Design review of a nanobody against an Acinetobacter Xre-like antitoxin protein

The starting design is a 122-residue nanobody (VHH) that sits across a helix, a short loop and a second helix on its target, an antitoxin Xre-like helix-turn-helix domain-containing protein from Acinetobacter. All structures and binding effects here are computed estimates that await experimental confirmation.

Target sequence: MNTSSEQTLNNKTILAKAFFNASEQLNLSQTQLAVILGISEPAINKLRSECQIDPLSQQGERALSVIRLFKSLYDLSGGDRDWIQQFLKTKNQVTRGIPLKQIETAHGLVTVLQFVESSIQR

Starting nanobody: QWQLVESGGGLVQAGGSLRLSCTASGFTLSGRTVGWYRQTAGNEREWVAFINHTGLTLYADSVKGRFTISRDNAKNTVYLQMNSLKPEDTAVYYCATSVRRRDDFGPGEKYWGQGTPVTVSS

Structure prediction before any mutation:
Amino acid sequence: MNTSSEQTLNNKTILAKAFFNASEQLNLSQTQLAVILGISEPAINKLRSECQIDPLSQQGERALSVIRLFKSLYDLSGGDRDWIQQFLKTKNQVTRGIPLKQIETAHGLVTVLQFVESSIQR
Amino acid sequence: QWQLVESGGGLVQAGGSLRLSCTASGFTLSGRTVGWYRQTAGNEREWVAFINHTGLTLYADSVKGRFTISRDNAKNTVYLQMNSLKPEDTAVYYCATSVRRRDDFGPGEKYWGQGTPVTVSS
């Protein structure tokens, strides 16, 4: 029981740390994080200070997708931050939108993630 | 002793074409992301195009459909084919590459060429 509870707490902390690190590396603003997770800016502050995101929650699912997105973009770019920023800001003909805007919805985040992950396979 | 050398710049009439080359010495471009940038006097360098290690390309909106970035790893060279040139394309063109930081997902160091001037007359 205690081991299961400690693992659950550790997983929430691991997810929060990974999400906020990925968000910083993607240069996402507080306002953008709120929209992407579908919560208020004060709620973002609470997640940051508590360092807890529930992996089984809707917010956690979106947070995991953002982490995957960052790691995939880092691989595609060879670590080039300018490349990552230009990818996010430039209209993409395959995803049919601007990725930075598209990731603000659950569907758009999946669409962009699928494109990026498929590009690594090549 | 890492060097990037741009070539192929010159004077061309509006509507014309030029092909720029970026050749590396002292290291290989294979496995790296390479970008083209341009700069006019008194302004910041403007991103133009990227190509990553798998051949995935990105273009600035101002050049989409007119410019094509490509790579020839056997020649350790990246090209920028510039078609339908306009006077506003007049600039010094630079290529650059980033060296990936493996252990912390940090930004890579950027290596720049010396630039090749392009003038498009009206």
């Amino acid at each position: 029981m205690n081991t299961s509870s400690e693992q659950t707490l550790n997983n929430k902390t691991i997810l929060a740390k990974a999400f906020f690190n990925a968000s910083e590396q993607l240069n996402l603003s507080q306002t953008q994080l709120a929209v992407i997770l579908g919560i208020s800016e004060p709620a973002i502050n609470k997640l940051r200070s508590e360092c807890q995101i529930d992996p089984l929650s809707q917010q956690g699912e979106r947070a995991l997708s953002v982490i995957r997105l960052f790691k995939s973009l880092y691989d595609l770019s060879g670590g080039d931050r300018d490349w990552i920023q230009q990818f996010l800001k430039t209209k993409n003909q395959v995803t049919r939108g601007i990725p930075l805007k598209q990731i603000e919805t659950a569907h758009g985040l999946v669409t962009v993630l699928q494109f990026v992950e498929s590009s690594i396979q090549r | 002793q890492w060097q990037l050398v741009e070539s192929g710049g010159g004077l061309v009439q509006a509507g014309g074409s030029l092909r720029l080359s970026c050749t590396a010495s002292g290291f290989t471009l294979s496995g790296r992301t390479v970008g083209w940038y341009r700069q006019t006097a008194g302004n910041e360098r403007e991103w133009v195009a990227f190509i990553n290690h798998t051949g995935l390309t990105l273009y600035a909106d101002s050049v989409k459909g007119r410019f094509t970035i490509s790579r020839d790893n056997a020649k350790n060279t990246v090209y920028l084919q510039m078609n339908s040139l306009k006077p506003e394309d007049t600039a010094v063109y630079y290529c650059a590459t980033s060296v990936r930081r493996r252990d912390d997902f940090g930004p890579g160091e950027k290596y720049w060429g010396q630039g090749t001037p392009v003038t498009v007359s009206s």

Numbering runs sequentially along each chain, with no antibody scheme. The binder's CDR2 surrounds target Trp83 with Phe50, Leu56 and Leu58, joined by Thr33 from CDR1. Binder Thr33 and Asn52 hydrogen bond to the target backbone at Ser77 and Leu76, respectively. CDR3 lies over target Phe70, Tyr74 and the loop at Gly78 and Gly79. The target's acidic pair, Asp80 and Asp82, meets binder Ser98, Lys110 and framework Tyr37. Each trial mutates the best design so far, called the reference, and is judged against it.

Trial 1, Phe105→Tyr/Gly108→Ala, is predicted to give a better binder. In CDR3, Tyr105 keeps the ring's packing against target Phe70 and Tyr74, adding contact with target Lys71 and a backbone hydrogen bond to target Gln25. Ala108 retains the backbone hydrogen bond with target Gly79 and now also rests against it. The closer fit seems to outweigh the loss of binder Arg100's salt bridge to target Asp75 and binder Arg101's backbone bond to target Tyr74. Both mutations enter the reference.

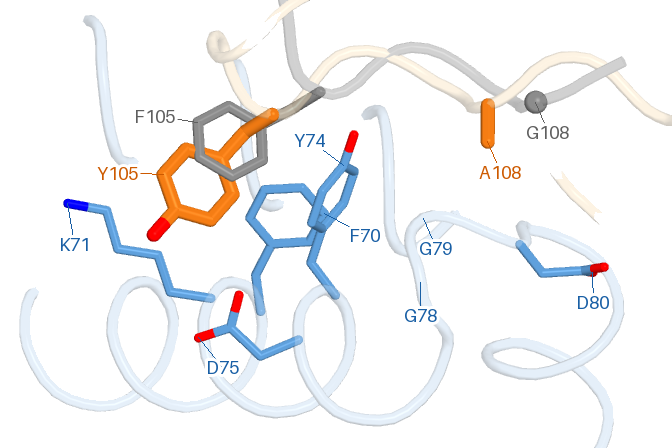
Phe105→Tyr/Gly108→Ala near target Phe70, Lys71, Tyr74 and Gly79, with old side chains gray, new ones orange and target residues blue. The close-ups each come from a single predicted structure, whose polar contacts are dashed; the discussion ignores those that don't recur across predictions.

In trial 2, Thr54→Asp/Ser98→Asn makes the computed interaction much weaker than the reference's. In CDR2, Thr54 only grazes target Arg122, and Asp54 finds no lasting partner. In CDR3, Asn98 bonds to and packs against target Asp80 as serine does. Binder Thr33 gains packing with target Ser77, but binder Phe50 and His53 lose target Gln86 and Leu76, respectively. The contacts at the mutated sites do not explain so large a drop, and the pair is discarded.

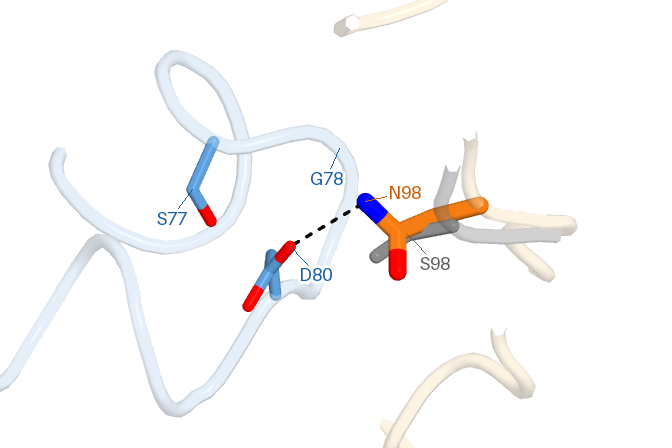
Ser98→Asn beside target Ser77, Gly78 and Asp80.

In trial 3, Phe50→Tyr/Lys110→Pro is expected to impair binding severely. Tyr50 stays against target Asp82, Trp83 and Gln86 but leaves Asp80. Proline removes Lys110's salt bridges to both target aspartates, and the hydrogen bonds from binder Tyr37 to target Asp82 and binder Tyr105 to target Gln25 also go. New bonds from binder His53 and Lys64 to the target backbone apparently cannot compensate for leaving the acidic pair without its countercharge. The reference stands.

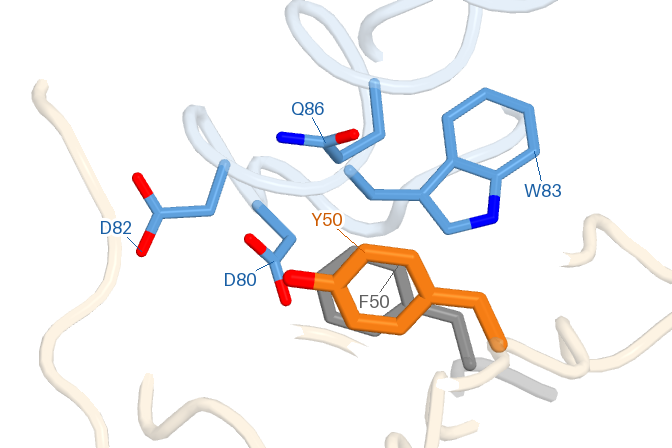
Phe50→Tyr among target Asp80, Asp82, Trp83 and Gln86.

Trial 4, Leu58→Trp/Tyr105→Lys, greatly reduces predicted affinity. Leu58 lies against target Trp83 and Phe87, whereas the bulkier tryptophan gives up Trp83 and reaches target Asn92 and Phe115. Binder Leu56 also comes off target Trp83. Lys105 keeps none of the tyrosine's contacts, plausibly because a flexible cation is a poor match for two aromatic rings and a lysine. Either mutation could be costly, and neither is kept.

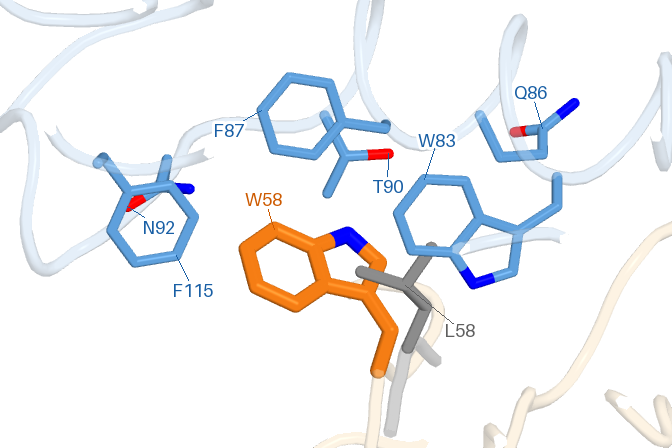
Leu58→Trp with target Trp83, Phe87, Asn92 and Phe115.

With Ser98→Arg/Ala108→Lys in trial 5, the binder's modelled hold is weaker. Arg98 replaces serine's hydrogen bond with salt bridges to target Asp80 and Asp82, but comes close to the like charge of target Arg81. Lys108 trades alanine's contacts with target Gly79 for a bond to the target's Gly78 backbone. Binder Tyr37 loses its hydrogen bond and binder Arg100 its packing, suggesting that long side chains crowd this loop even when their charge suits it. The reference is unchanged.

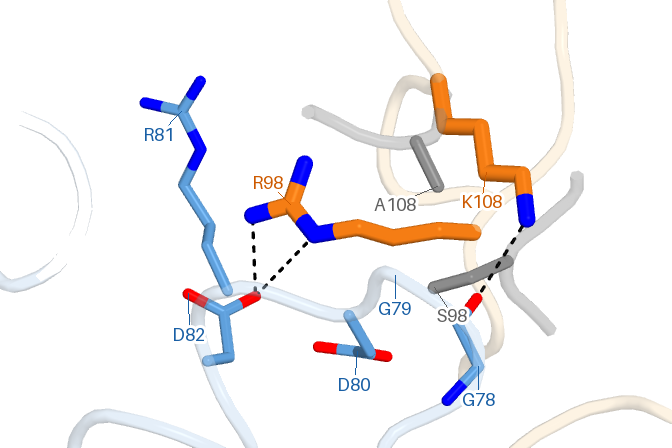
Ser98→Arg/Ala108→Lys along the target stretch from Gly78 to Asp82.

For trial 6, Gly31→Arg/His53→Tyr, the affinity prediction is an improvement over the reference. In CDR2, Tyr53 preserves histidine's packing against target Leu76 and adds a hydrogen bond to target Asp75, whose carboxylate is a natural partner for a phenolic hydroxyl. Position 31 in CDR1 makes no persistent contact as glycine or arginine. The tyrosine offers the visible explanation, though the trial does not separate the two mutations. Both are carried forward.

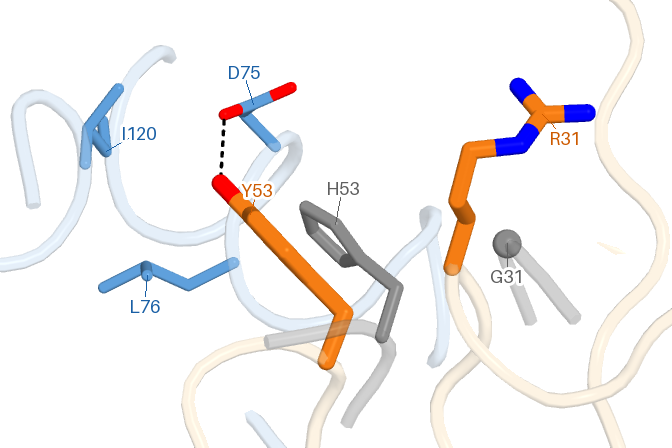
His53→Tyr and Gly31→Arg, shown with target Asp75, Leu76 and Ile120.

Trial 7, Asn52→Tyr/Lys110→Glu, is predicted to give a far worse binder. Tyr52 touches target Leu76 and Trp83 but lacks asparagine's bond to the Leu76 backbone, and binder Thr33 loses its bond to target Ser77. Glu110 replaces two salt bridges with a negative charge near target Asp80. Lost hydrogen bonds and repulsion may both contribute, and the pair is dropped.

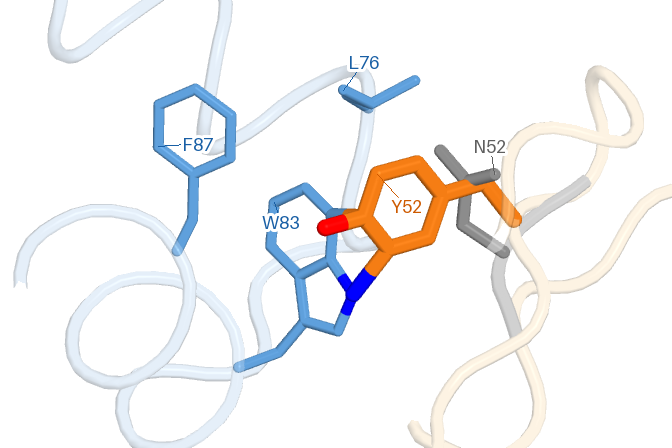
Asn52→Tyr beside target Leu76, Trp83 and Phe87.

Relative to the reference, Thr33→Gly/Phe50→Val in trial 8 makes the computed interaction much weaker. Glycine gives up threonine's bonds to the target backbone and its packing against target Ser77 and Trp83. Valine reaches only target Trp83, where phenylalanine also covers Asp80, Asp82 and Gln86. Shrinking both side chains probably leaves the center underfilled, and binder Pro107 and Ala108 lose contacts too. Neither mutation is retained.

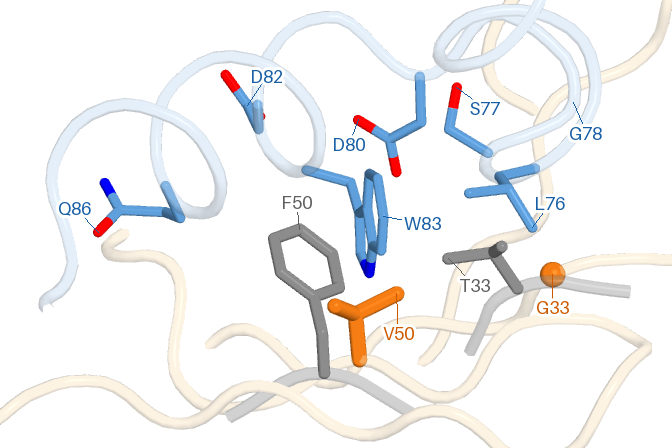
Phe50→Val and Thr33→Gly facing target Ser77, Asp80, Asp82 and Trp83.

In trial 9, Leu58→His/Gly106→Glu is expected to impair binding. His58 meets target Trp83, Gln86 and Phe87 just as leucine does. In CDR3, Glu106 keeps glycine's backbone bond to target Tyr74, and binder Pro107 gains contact with target Gln25. These contacts do not account for the decline, although a polar imidazole may suit the aromatic patch less well than leucine. The reference stays.

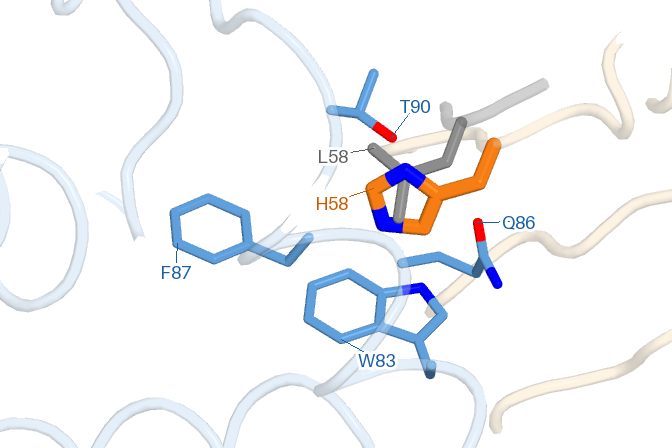
Leu58→His against target Trp83, Gln86, Phe87 and Thr90.

Trial 10, Asn52→Asp/Tyr105→Asn, sharply reduces predicted affinity. Aspartate has asparagine's shape but lacks its hydrogen bond donor, which likely explains the lost bond to the target's Leu76 backbone. Binder Thr33 also releases the backbone of target Ser77. Asn105 keeps the backbone bond to target Gln25 and touches target Tyr74, but no longer spans Phe70 and Lys71. Both mutations are set aside.

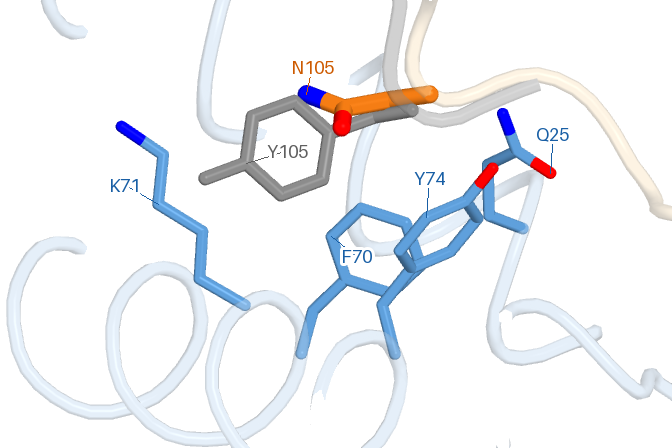
Tyr105→Asn with target Gln25, Phe70, Lys71 and Tyr74.

With Thr33→His/Tyr53→Leu in trial 11, the modelled hold is much weaker. His33 bonds to the target backbone at Leu76 and Gly78, where threonine uses Leu76 and Ser77. Leu53 still lies against target Leu76 but cannot hydrogen bond to target Asp75. Binder Leu58, Arg100 and Pro107 each lose a packing contact, perhaps because the larger residue at 33 changes how the nanobody seats. The pair is not adopted.

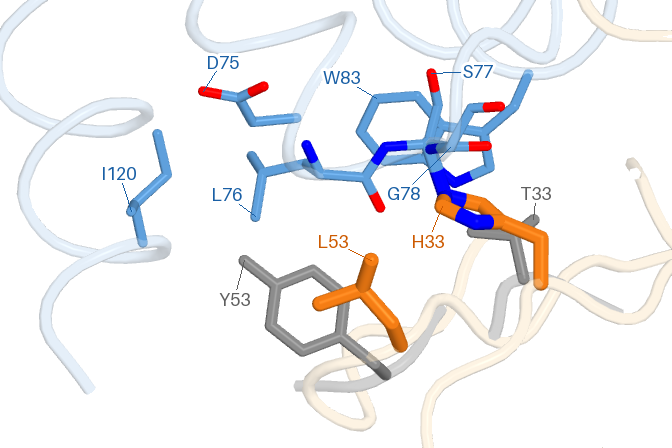
Thr33→His/Tyr53→Leu near target Asp75, Leu76, Ser77, Gly78 and Trp83.

For trial 12, Thr33→Met/Ala108→His, the affinity prediction is a decline from the reference. Met33 packs against target Asp80 and Trp83 but has no hydroxyl for the target backbone. His108 bonds to target Tyr74 and the Gly78 backbone while giving up alanine's backbone bond with target Gly79. Binder Phe50, Leu58 and Arg100 each shed a contact, again suggesting little room for bulk. The reference remains.

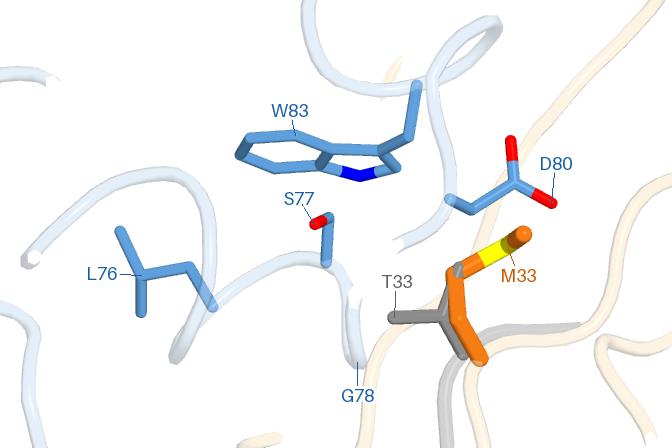
Thr33→Met beside target Leu76, Ser77, Asp80 and Trp83.

Trial 13, Asn52→Gly/Arg100→Tyr, is predicted to give a far worse binder. In CDR3, Tyr100 reproduces arginine's packing against target Tyr74 and Gly78, without the charge. Gly52 loses both the bond to target Leu76 and the contact with target Trp83. Binder Phe50 also leaves target Asp80, and binder Ala108 loses its bond with target Gly79. The contacts point toward position 52 without isolating it, and neither mutation is kept.

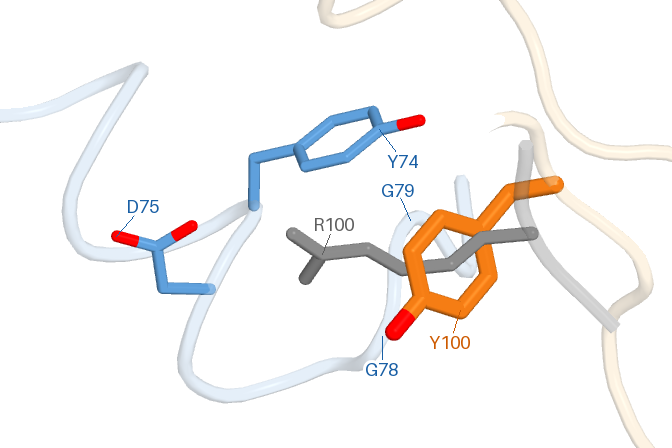
Arg100→Tyr over target Tyr74, Asp75, Gly78 and Gly79.

In trial 14, Arg32→Asn/Leu56→Ile leaves the computed interaction about as strong as the reference's. Neither residue at CDR1 position 32 engages the target consistently. Ile56 keeps leucine's contact with target Trp83 and adds target Leu76 and Phe115, so touching more hydrophobic surface does not guarantee a predicted gain. The reference is retained.

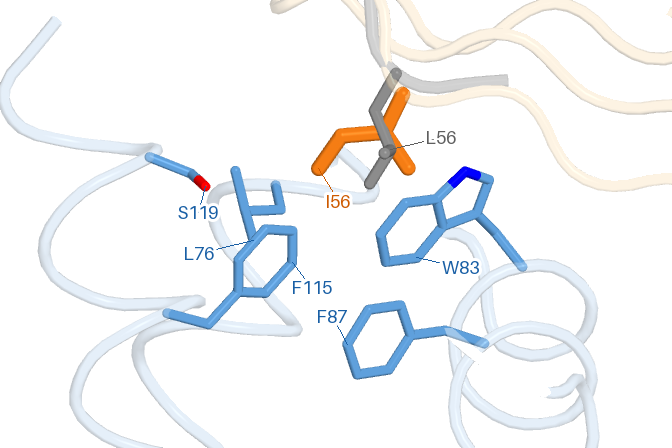
Leu56→Ile among target Leu76, Trp83, Phe87 and Phe115.

In trial 15, Asn52→Asp/Tyr105→Gly is expected to impair binding severely. Asp52 only brushes target Leu76 and Trp83, and as in trial 10 the bonds from binder positions 52 and 33 to target Leu76 and Ser77 disappear. Gly105 reduces tyrosine's broad footprint to a glancing touch on target Tyr74, presumably leaving that aromatic surface uncovered. The pair is discarded.

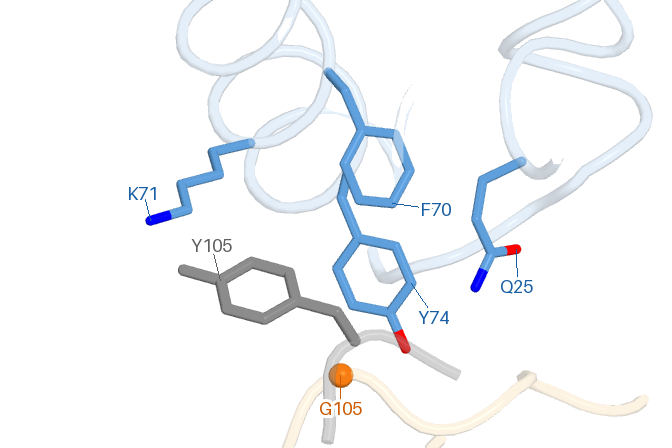
Tyr105→Gly with target Gln25, Phe70, Lys71 and Tyr74.

Trial 16, Leu56→Met/Gly106→Glu, enhances predicted affinity. Methionine, flexible and well suited to aromatic neighbors, keeps leucine's contact with target Trp83 and extends to target Phe115. Glu106 preserves the backbone bond to target Tyr74, and binder Pro107 again gains target Gln25. Credit is uncertain, since isoleucine also reaches target Phe115 in the neutral trial 14, and Glu106 is part of the losing pair in trial 9. Both mutations join the reference.

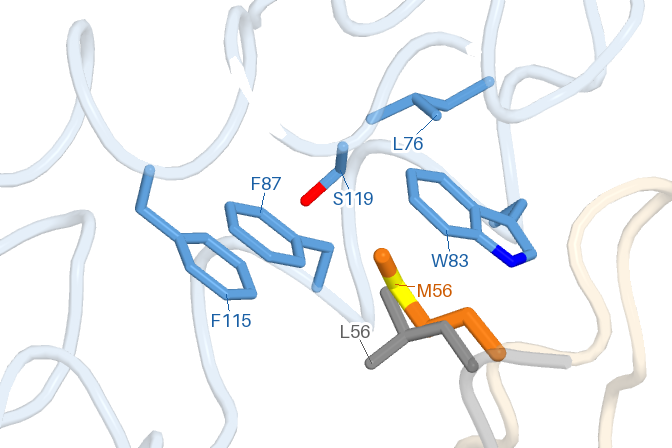
Leu56→Met among target Leu76, Trp83, Phe87 and Phe115.

With Phe50→Tyr/Glu106→Val in trial 17, the modelled hold is much weaker. Tyr50 exchanges contact with target Asp80 for Gln86, and binder Asn52 comes away from target Trp83. Val106 keeps the backbone bond to target Tyr74. Tyr50 also loses target Asp80 in trial 3, which suggests that its hydroxyl fits poorly here, though valine may contribute. Neither mutation is carried forward.

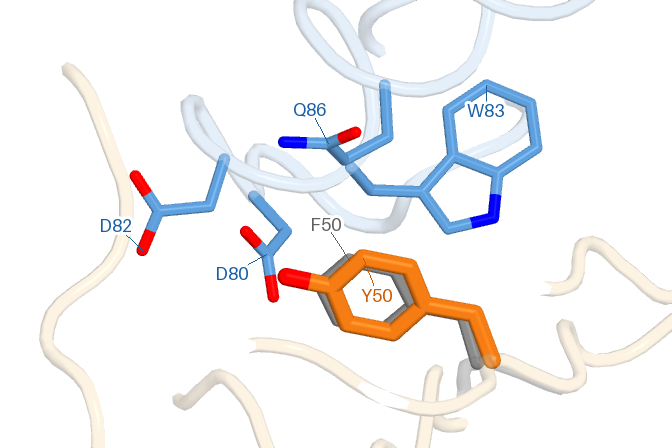
Phe50→Tyr facing target Asp80, Asp82, Trp83 and Gln86.

For trial 18, Asn52→Phe/Arg100→Val, the affinity prediction is a steep decline. Phe52 rests against target Leu76 and Trp83 but cannot make asparagine's hydrogen bond, and the short Val100 retains target Gly78 while losing Tyr74. Binder Thr33 shifts its bond from target Ser77 to Leu76, and binder Phe50 and Met56 lose target Asp80 and Trp83, respectively, as though the new ring displaces its neighbors. The reference stands.

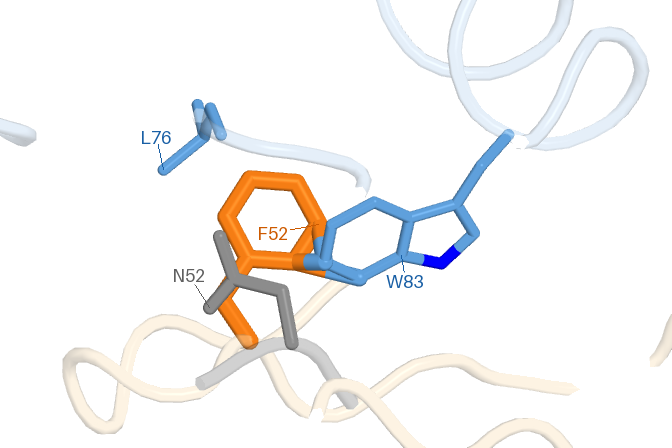
Asn52→Phe beside target Leu76 and Trp83.

The best design is the one from trial 16, carrying Gly31→Arg/His53→Tyr/Leu56→Met/Phe105→Tyr/Gly106→Glu/Gly108→Ala. It is predicted to bind far better than the start, and its interface is modelled with confidence.

Final nanobody: QWQLVESGGGLVQAGGSLRLSCTASGFTLSRRTVGWYRQTAGNEREWVAFINYTGMTLYADSVKGRFTISRDNAKNTVYLQMNSLKPEDTAVYYCATSVRRRDDYEPAEKYWGQGTPVTVSS

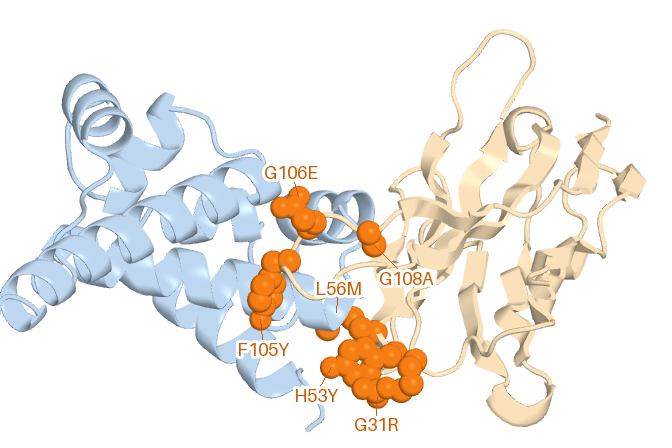
The final complex, with the target pale blue, the binder pale orange and side chains that differ from the start as orange spheres.

The predictions favor a binder that combines hydrophobic packing around target Trp83 with small polar side chains that bond to the nearby target backbone. Binder Thr33 and Asn52 supply those bonds. Every replacement at 33 loses the bond to target Ser77, and every replacement at 52 loses its bond to target Leu76. The preferred packing comes from binder Phe50 and Leu58, with some latitude among nonpolar residues at 56, where the best design has methionine. Because all mutations come in pairs, these individual preferences are inferences.

Around that center, the models favor binder Tyr53 for target Asp75 and Leu76, and binder Tyr105 across target Phe70, Lys71 and Tyr74. Compact binder Ser98 and Ala108 suit the target loop, with binder Arg100 alongside, while binder Lys110 and Tyr37 answer the acidic pair. The predictions argue against adding bulk at binder positions 33, 52, 58, 98 or 108, stripping the side chains at 33 or 52, altering the ring at 50, removing the ring at 105, or giving up the positive charge at 110.